# Designing a minibinder against a Prevotellaceae DUF2019 domain-containing protein

Target sequence: MRNIRTIEGALNLFEKNAIIQGEAIISGNYKICNKTHDIITKCINFLKKKNKMDLLLPYLEHKNVSVRYIAASALLPLYTKESKKTLKWIRKKDKSIIGLNAEITLDEWRKEKWMKIIKKLWPKPCVL

Starting binder, 63 residues: VISAEHIRQSALFALRNPYSAAGIPRERIKELGLIDSPETDELFDEAVRRFYRRHGLSPEDAQ

This is the structural model for those sequences.
Amino acid sequence: MRNIRTIEGALNLFEKNAIIQGEAIISGNYKICNKTHDIITKCINFLKKKNKMDLLLPYLEHKNVSVRYIAASALLPLYTKESKKTLKWIRKKDKSIIGLNAEITLDEWRKEKWMKIIKKLWPKPCVL
Amino acid sequence: VISAEHIRQSALFALRNPYSAAGIPRERIKELGLIDSPETDELFDEAVRRFYRRHGLSPEDAQ
């Protein structure tokens, strides 16, 4: 879990845990959802520190819908147009709960609630 | 059929994701009350209704 030492390692761990999280969300295993969420957050923070968030962009077209969703959520402030395109596709095509999550994320992004709160508490938290 | 509680838990992850993407740990999000409000409770109830609607299920199944 504390074994994120390389960019390649962060990307692999992100992908692995995003797949597991998607399965856990669908099955309702909230403990696994929380565990994978914490690992994914560490991967994102590592990539931010290395200024390599752009390496998540190919995951917007990943075969696994959960990987697409989590990557789009992470990239939304930085690559807004590309991320919204992916979220809209997931909302339209995925009939599982992940499709609903994409809808929620798009709705909340439109409200700009997250950006106002993040700016207040974490001005310029990482990048742009 | 997927339960209302399951749908609410999933919606929690959707609300939490942008804070996590900004680098805020899960425990800190909870500590600050960023997703613990009457507006969030309303969103959870709406998420249940939307999920059942998307699957052609009756509102009674949301109970």
């Amino acid at each position: 879990m504390r074994n994120i030492r390389t960019i390649e390692g962060a990307l692999n761990l992100f992908e692995k845990n995003a797949i597991i999280q998607g399965e856990a969300i669908i099955s309702g295993n909230y403990k696994i959802c929380n565990k994978t969420h914490d690992i994914i957050t560490k991967c994102i923070n590592f990539l931010k520190k290395k200024n390599k968030m752009d390496l998540l962009l190919p995951y917007l077209e990943h075969k696994n819908v959960s990987v697409r969703y989590i990557a789009a959520s992470a990239l939304l402030p930085l690559y807004t147009k590309e991320s919204k395109k992916t979220l809209k596709w997931i909302r339209k095509k995925d009939k599982s709960i992940i499709g609903l999550n994409a809808e929620i994320t798009l709705d909340e992004w439109r409200k700009e609630k997250w950006m106002k709160i993040i700016k207040k508490l974490w001005p310029k938290p990482c990048v742009l | 059929v997927i339960s209302a509680e399951h749908i609410r838990q999933s919606a929690l992850f959707a609300l939490r994701n942008p804070y996590s993407a900004a680098g805020i740990p899960r425990e800190r999000i909870k500590e600050l009350g960023l997703i613990d409000s009457p507006e969030t409770d309303e969103l959870f109830d709406e998420a249940v209704r939307r999920f059942y609607r998307r699957h052609g299920l009756s509102p009674e199944d949301a109970q």

The site is mostly helical. Binder helix 1 runs from target Ile25, past His37 and Asn101, to a hydrophobic patch around Trp114. Helix 3 meets target Leu100, Ile104 and the acidic Glu103 and Asp107.

All structures and outcomes here are computed, not measured. Each candidate modifies the running best, initially the starting design, and only improvements carry forward. Residues belong to the binder unless assigned to the target.

## N17L, A21W and F51M

Asn17 hydrogen-bonds to target Tyr69, Ala21 touches target Ala74, and Phe51 rests on target Ile97 and Leu100. With these substitutions, the predicted interaction is essentially undisturbed. Trp21 reaches many target residues, including Thr41, Ile44 and Ile70, while Leu17 loses the hydrogen bond. Gains and losses may cancel.

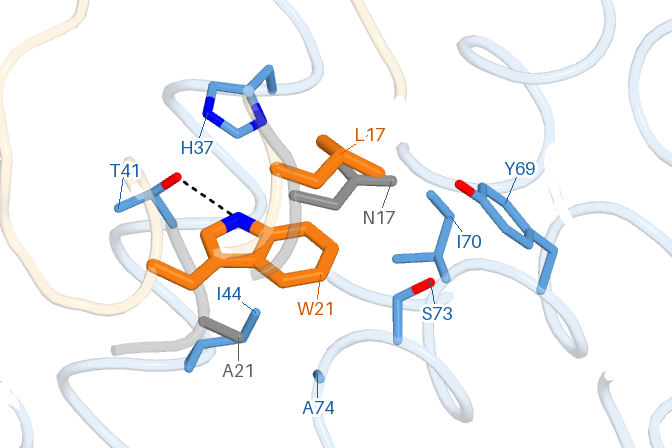
A21W and N17L near target Thr41, Tyr69 and Ala74, with old side chains gray, new ones orange and target residues blue. Each close-up shows one of several predicted models, with close polar atoms joined by dashes; the text goes by what most predictions agree on, which may be fewer bonds.

## G23L and R50K

Loop residue Gly23 grazes target Asn45 and Lys48; Arg50 forms salt bridges with target Glu103 and Asp107. Swap in leucine and lysine, and predicted binding ends up weaker. The binder cannot be placed reliably, so contacts offer no explanation.

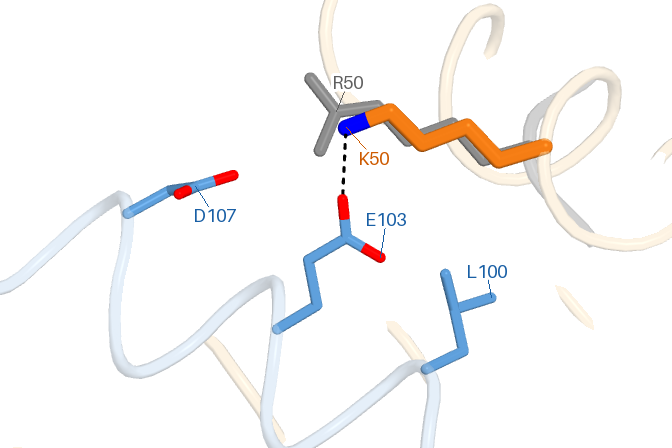
R50K beside target Leu100, Glu103 and Asp107.

## P18L and F51Y

Pro18 touches target Trp114, and Phe51 covers target Ile97 and Leu100. Modelled in complex, this variant seems a stronger binder and becomes the running best. Leu18 adds target Thr105 and Glu108, while Tyr51 keeps target Leu100. Leucine may pack better and suit helix 1 more than proline, though neither substitution is tested alone.

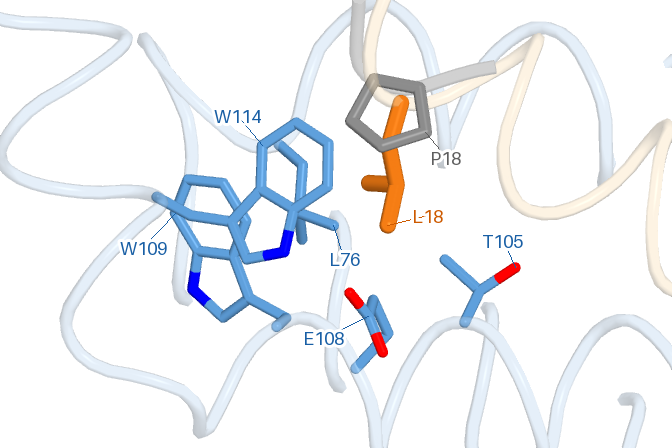
P18L beside target Thr105, Glu108 and Trp114.

## I2V and A22P

Ile2 leans on target Ile97, and Ala22 on target Ile118. These substitutions undermine the predicted interaction. The shorter Val2 scarcely reaches its partner, and Pro22 meets target Lys48 and Trp114 instead. Lost hydrophobic packing or proline's strain on the helix could be responsible.

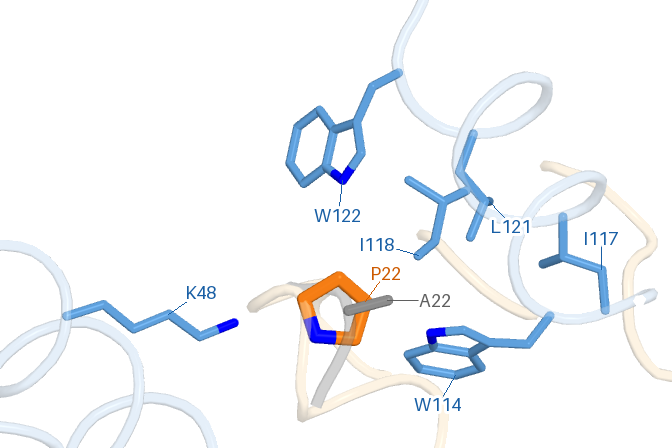
A22P near target Lys48, Trp114 and Ile118.

## H6N and Y19E

His6 hydrogen-bonds to the backbone of target Ile25, and Tyr19 lies against target Trp114. Swap in asparagine and glutamate, and the binder is predicted to weaken. Asn6 turns to target Tyr30, while Glu19 stays against the tryptophan. Both the lost backbone bond and a charge on a hydrophobic patch are plausible costs.

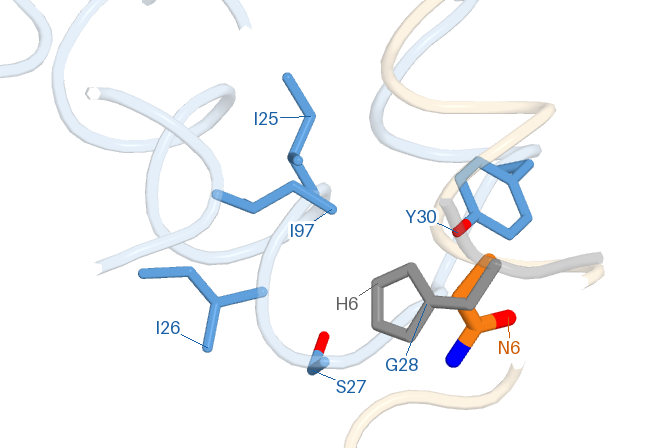
H6N near target Ile25, Gly28 and Tyr30.

## N17R and R26Y

Asn17 now hydrogen-bonds to target His37, and Arg26 in helix 2 pairs with target Asp38. The modelled variant seems no different as a binder. Arg17 bonds to target Gln21 and contacts target Tyr69, Ile70 and Ser73, perhaps offsetting the salt bridge that Tyr26 cannot make.

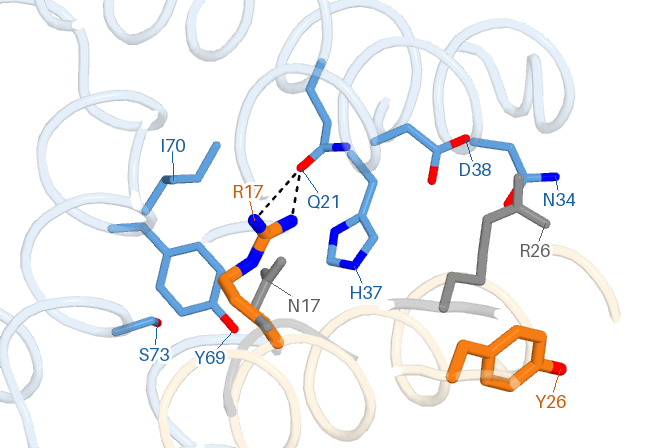
N17R and R26Y with target Gln21, His37, Asp38 and Tyr69.

## F13Q and P25T

Phe13 contacts target Ile25, Cys33, Asn34 and His37; loop residue Pro25 grazes target Thr41. These substitutions reinforce the predicted interaction, and both carry forward. Gln13 hydrogen-bonds to target His37 and touches target Gln21 and Ile25, so an amide may suit this partly polar spot. Thr25 remains peripheral but could affect the loop.

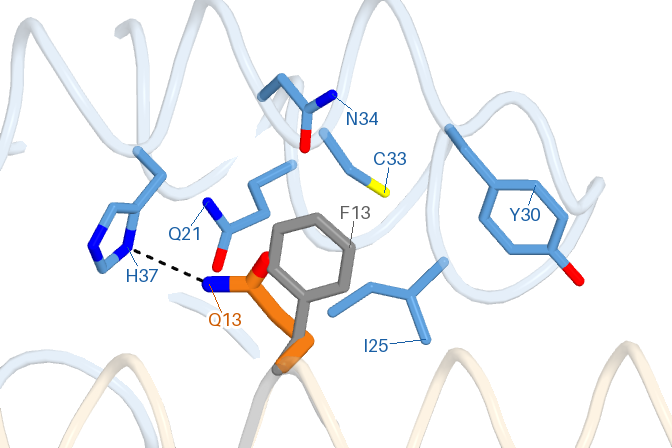
F13Q among target Gln21, Ile25 and His37.

## H6N and R26D

His6 bonds to the target backbone at Ile25, Ile26 and Gly28, and Arg26 pairs with target Asp38. Swap in asparagine and aspartate, and expected binding falls. Asn6 loses those bonds, and Asp26 puts like charges together, probably replacing attraction with repulsion.

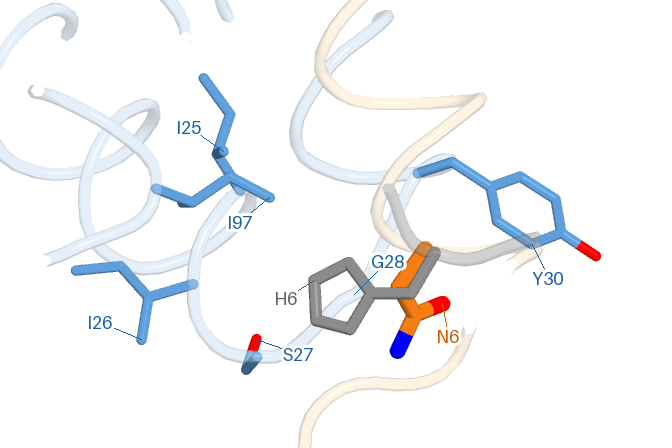
H6N beside target Ile25, Ile26 and Gly28.

## H6F, A11Q and R54A

His6 holds the target backbone, and Ala11 grazes target Asn101 and Ile104. Arg54 bonds to the target backbone at Arg91 and Asp94 and pairs with target Glu103. In the model, this variant appears weaker. The binder shifts, and although Phe6 and Gln11 gain contacts, these apparently cannot replace the polar anchors at positions 6 and 54.

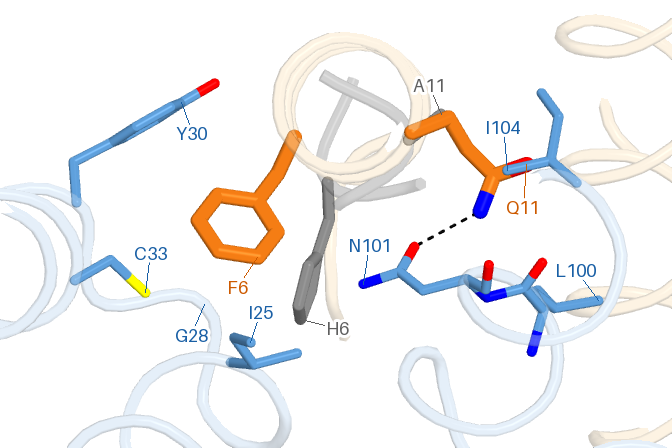
H6F and A11Q near target Tyr30, Leu100 and Asn101.

## Q13K, Y19F and Y51M

Gln13 bonds to target His37, Tyr19 touches target Trp114 and Ile117, and Tyr51 touches target Ile97 and Leu100. Together, the substitutions severely undermine the predicted interaction. Lys13 bonds to target Gln21 instead, Phe19 and Met51 change partners, and His6 loses backbone bonds. The damage may reflect the whole binder's displacement.

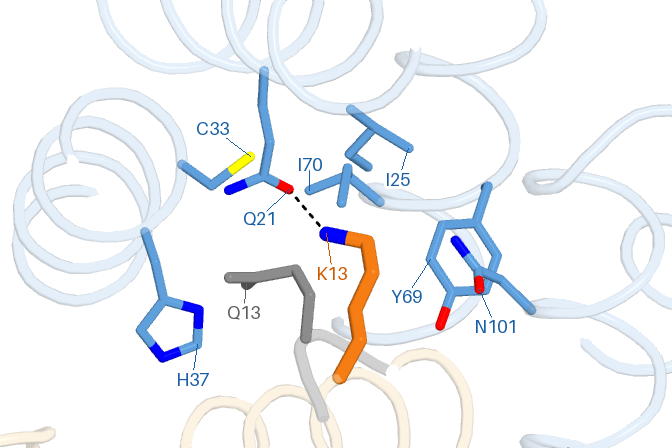
Q13K among target Gln21, His37 and Tyr69.

## Q13F and I24V

Gln13 bonds to target His37, and loop residue Ile24 touches target Leu121. Swap in phenylalanine and valine, and predicted binding stays much like the running best's. Phe13 regains its earlier packing, and Val24 keeps its partner. This cautions against crediting glutamine alone for the earlier gain.

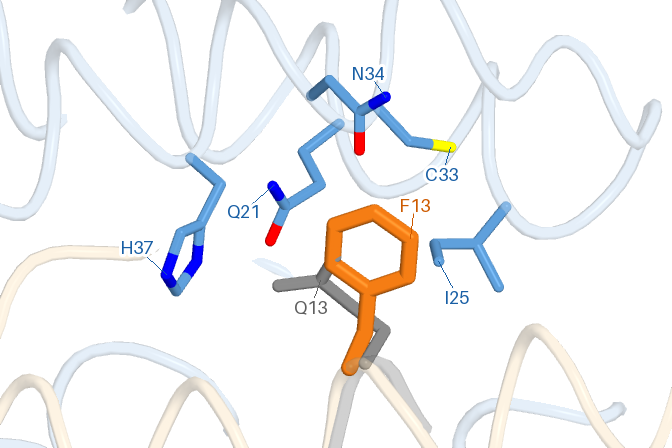
Q13F among target Ile25, Cys33, Asn34 and His37.

## R16F, E27D and H55Q

Arg16 hydrogen-bonds to target Asn34, Glu27 has no stable partner, and His55 bonds to the backbone of target Lys95. The modelled variant seems to bind about equally well. Phe16 trades a hydrogen bond for packing against target His37, possibly an even exchange, while Gln55 preserves the backbone bond.

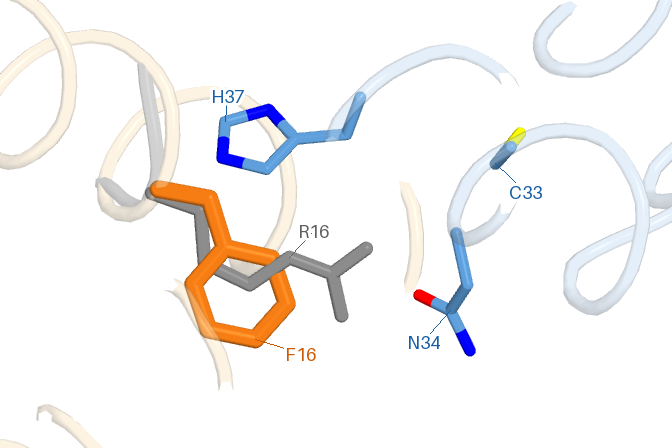
R16F beside target Cys33, Asn34 and His37.

## N17T, A21V and L43K

Asn17 now only skims the target, Ala21 touches target Ala74 and Pro77, and Leu43 rests on target Glu108. These substitutions weaken the computed interaction. Thr17 stays marginal and Val21 keeps alanine's contacts, but Lys43 loses leucine's packing, making it a plausible cause.

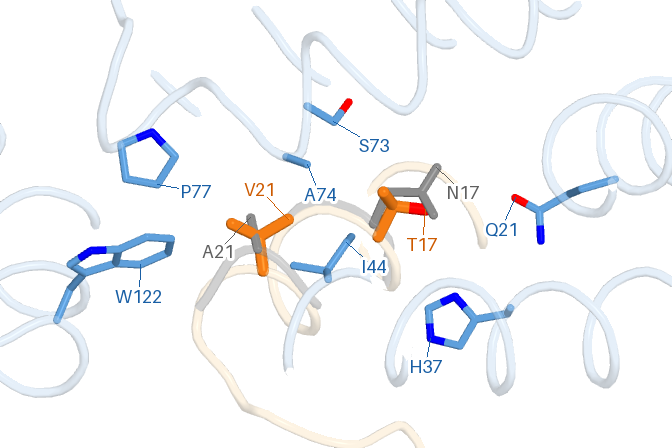
A21V and N17T near target His37, Ala74 and Pro77.

## R16E and E39D

Arg16 bonds to target Asn34, and Glu39 in helix 3 pairs with target Lys111. Swap in glutamate and aspartate, and predicted binding ends up about the same. Both interactions disappear, suggesting that neither contributes much.

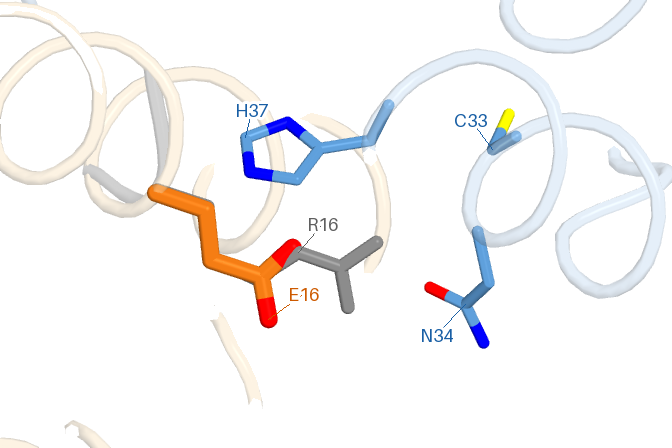
R16E beside target Cys33, Asn34 and His37.

## R16H, S20H and R54N

Arg16 bonds to target Asn34, Ser20 to target Thr41, and Arg54 to the target backbone and Glu103. Modelled with the target, this variant looks weaker. His20 gains a bond to target Asn45, but His16 and Asn54 make little contact. Losing Arg54's reach and charge is again a likely cost.

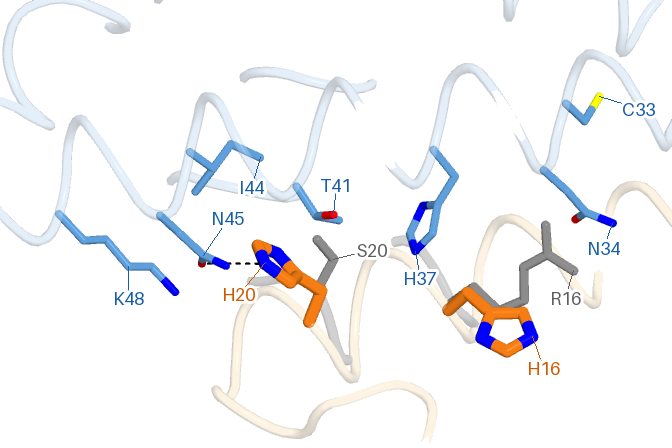
S20H and R16H near target His37, Thr41 and Asn45.

## A14V, R16F and L43F

Ala14 touches target Asn101, Arg16 bonds to target Asn34, and Leu43 touches target Glu108. These substitutions reinforce the predicted interaction, and all are kept. Val14 adds target Ile104 and Thr105, Phe43 also reaches that isoleucine, and Phe16 lies against target His37. Since R16F appears earlier in a neutral candidate, fuller packing around target Ile104 is the likelier explanation.

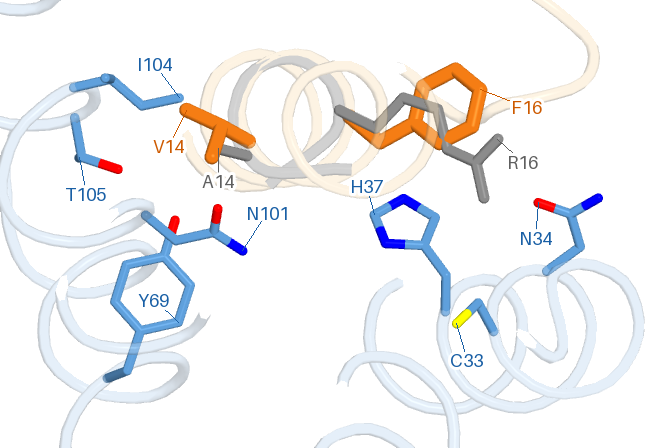
A14V and R16F with target His37, Asn101, Ile104 and Thr105.

## The resulting design

The best design combines F13Q, A14V, R16F, P18L, P25T, L43F and F51Y. It is predicted to bind far better than the start, with a confidently modelled interface.

Final sequence: VISAEHIRQSALQVLFNLYSAAGITRERIKELGLIDSPETDEFFDEAVRRYYRRHGLSPEDAQ

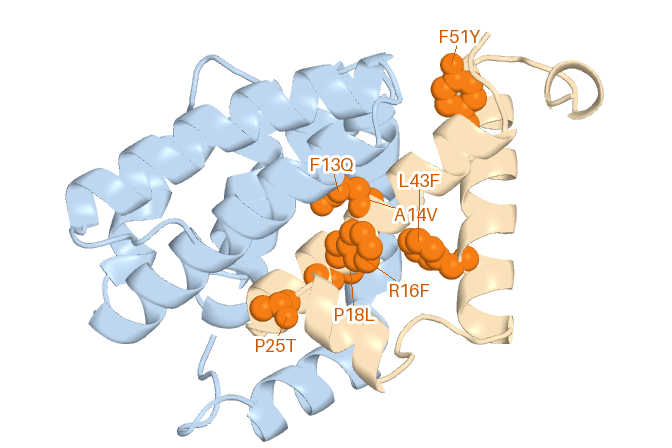
The final complex, with the target pale blue, the binder pale orange and changed side chains as orange spheres.

## What this target wants

The predictions favor polar anchors around a hydrophobic middle, although substitutions come in groups and individual roles remain inferences. His6 and Arg54 hydrogen-bond to the target backbone, Arg50 and Arg54 meet the target's acidic Glu103 region, and Arg26 pairs with target Asp38.

Between them, the models favor hydrophobic Val14, Leu18 and Phe43 along the target surface from Ile104 to Trp114, with aromatic residues at binder positions 19 and 51. Position 13 accepts glutamine or phenylalanine, and position 16 tolerates varied chemistry.

Candidates predicted to be weaker argue against replacing His6, Arg50 or Arg54, and against acids at 19 or 26, lysine at 13 or 43, and proline at 22.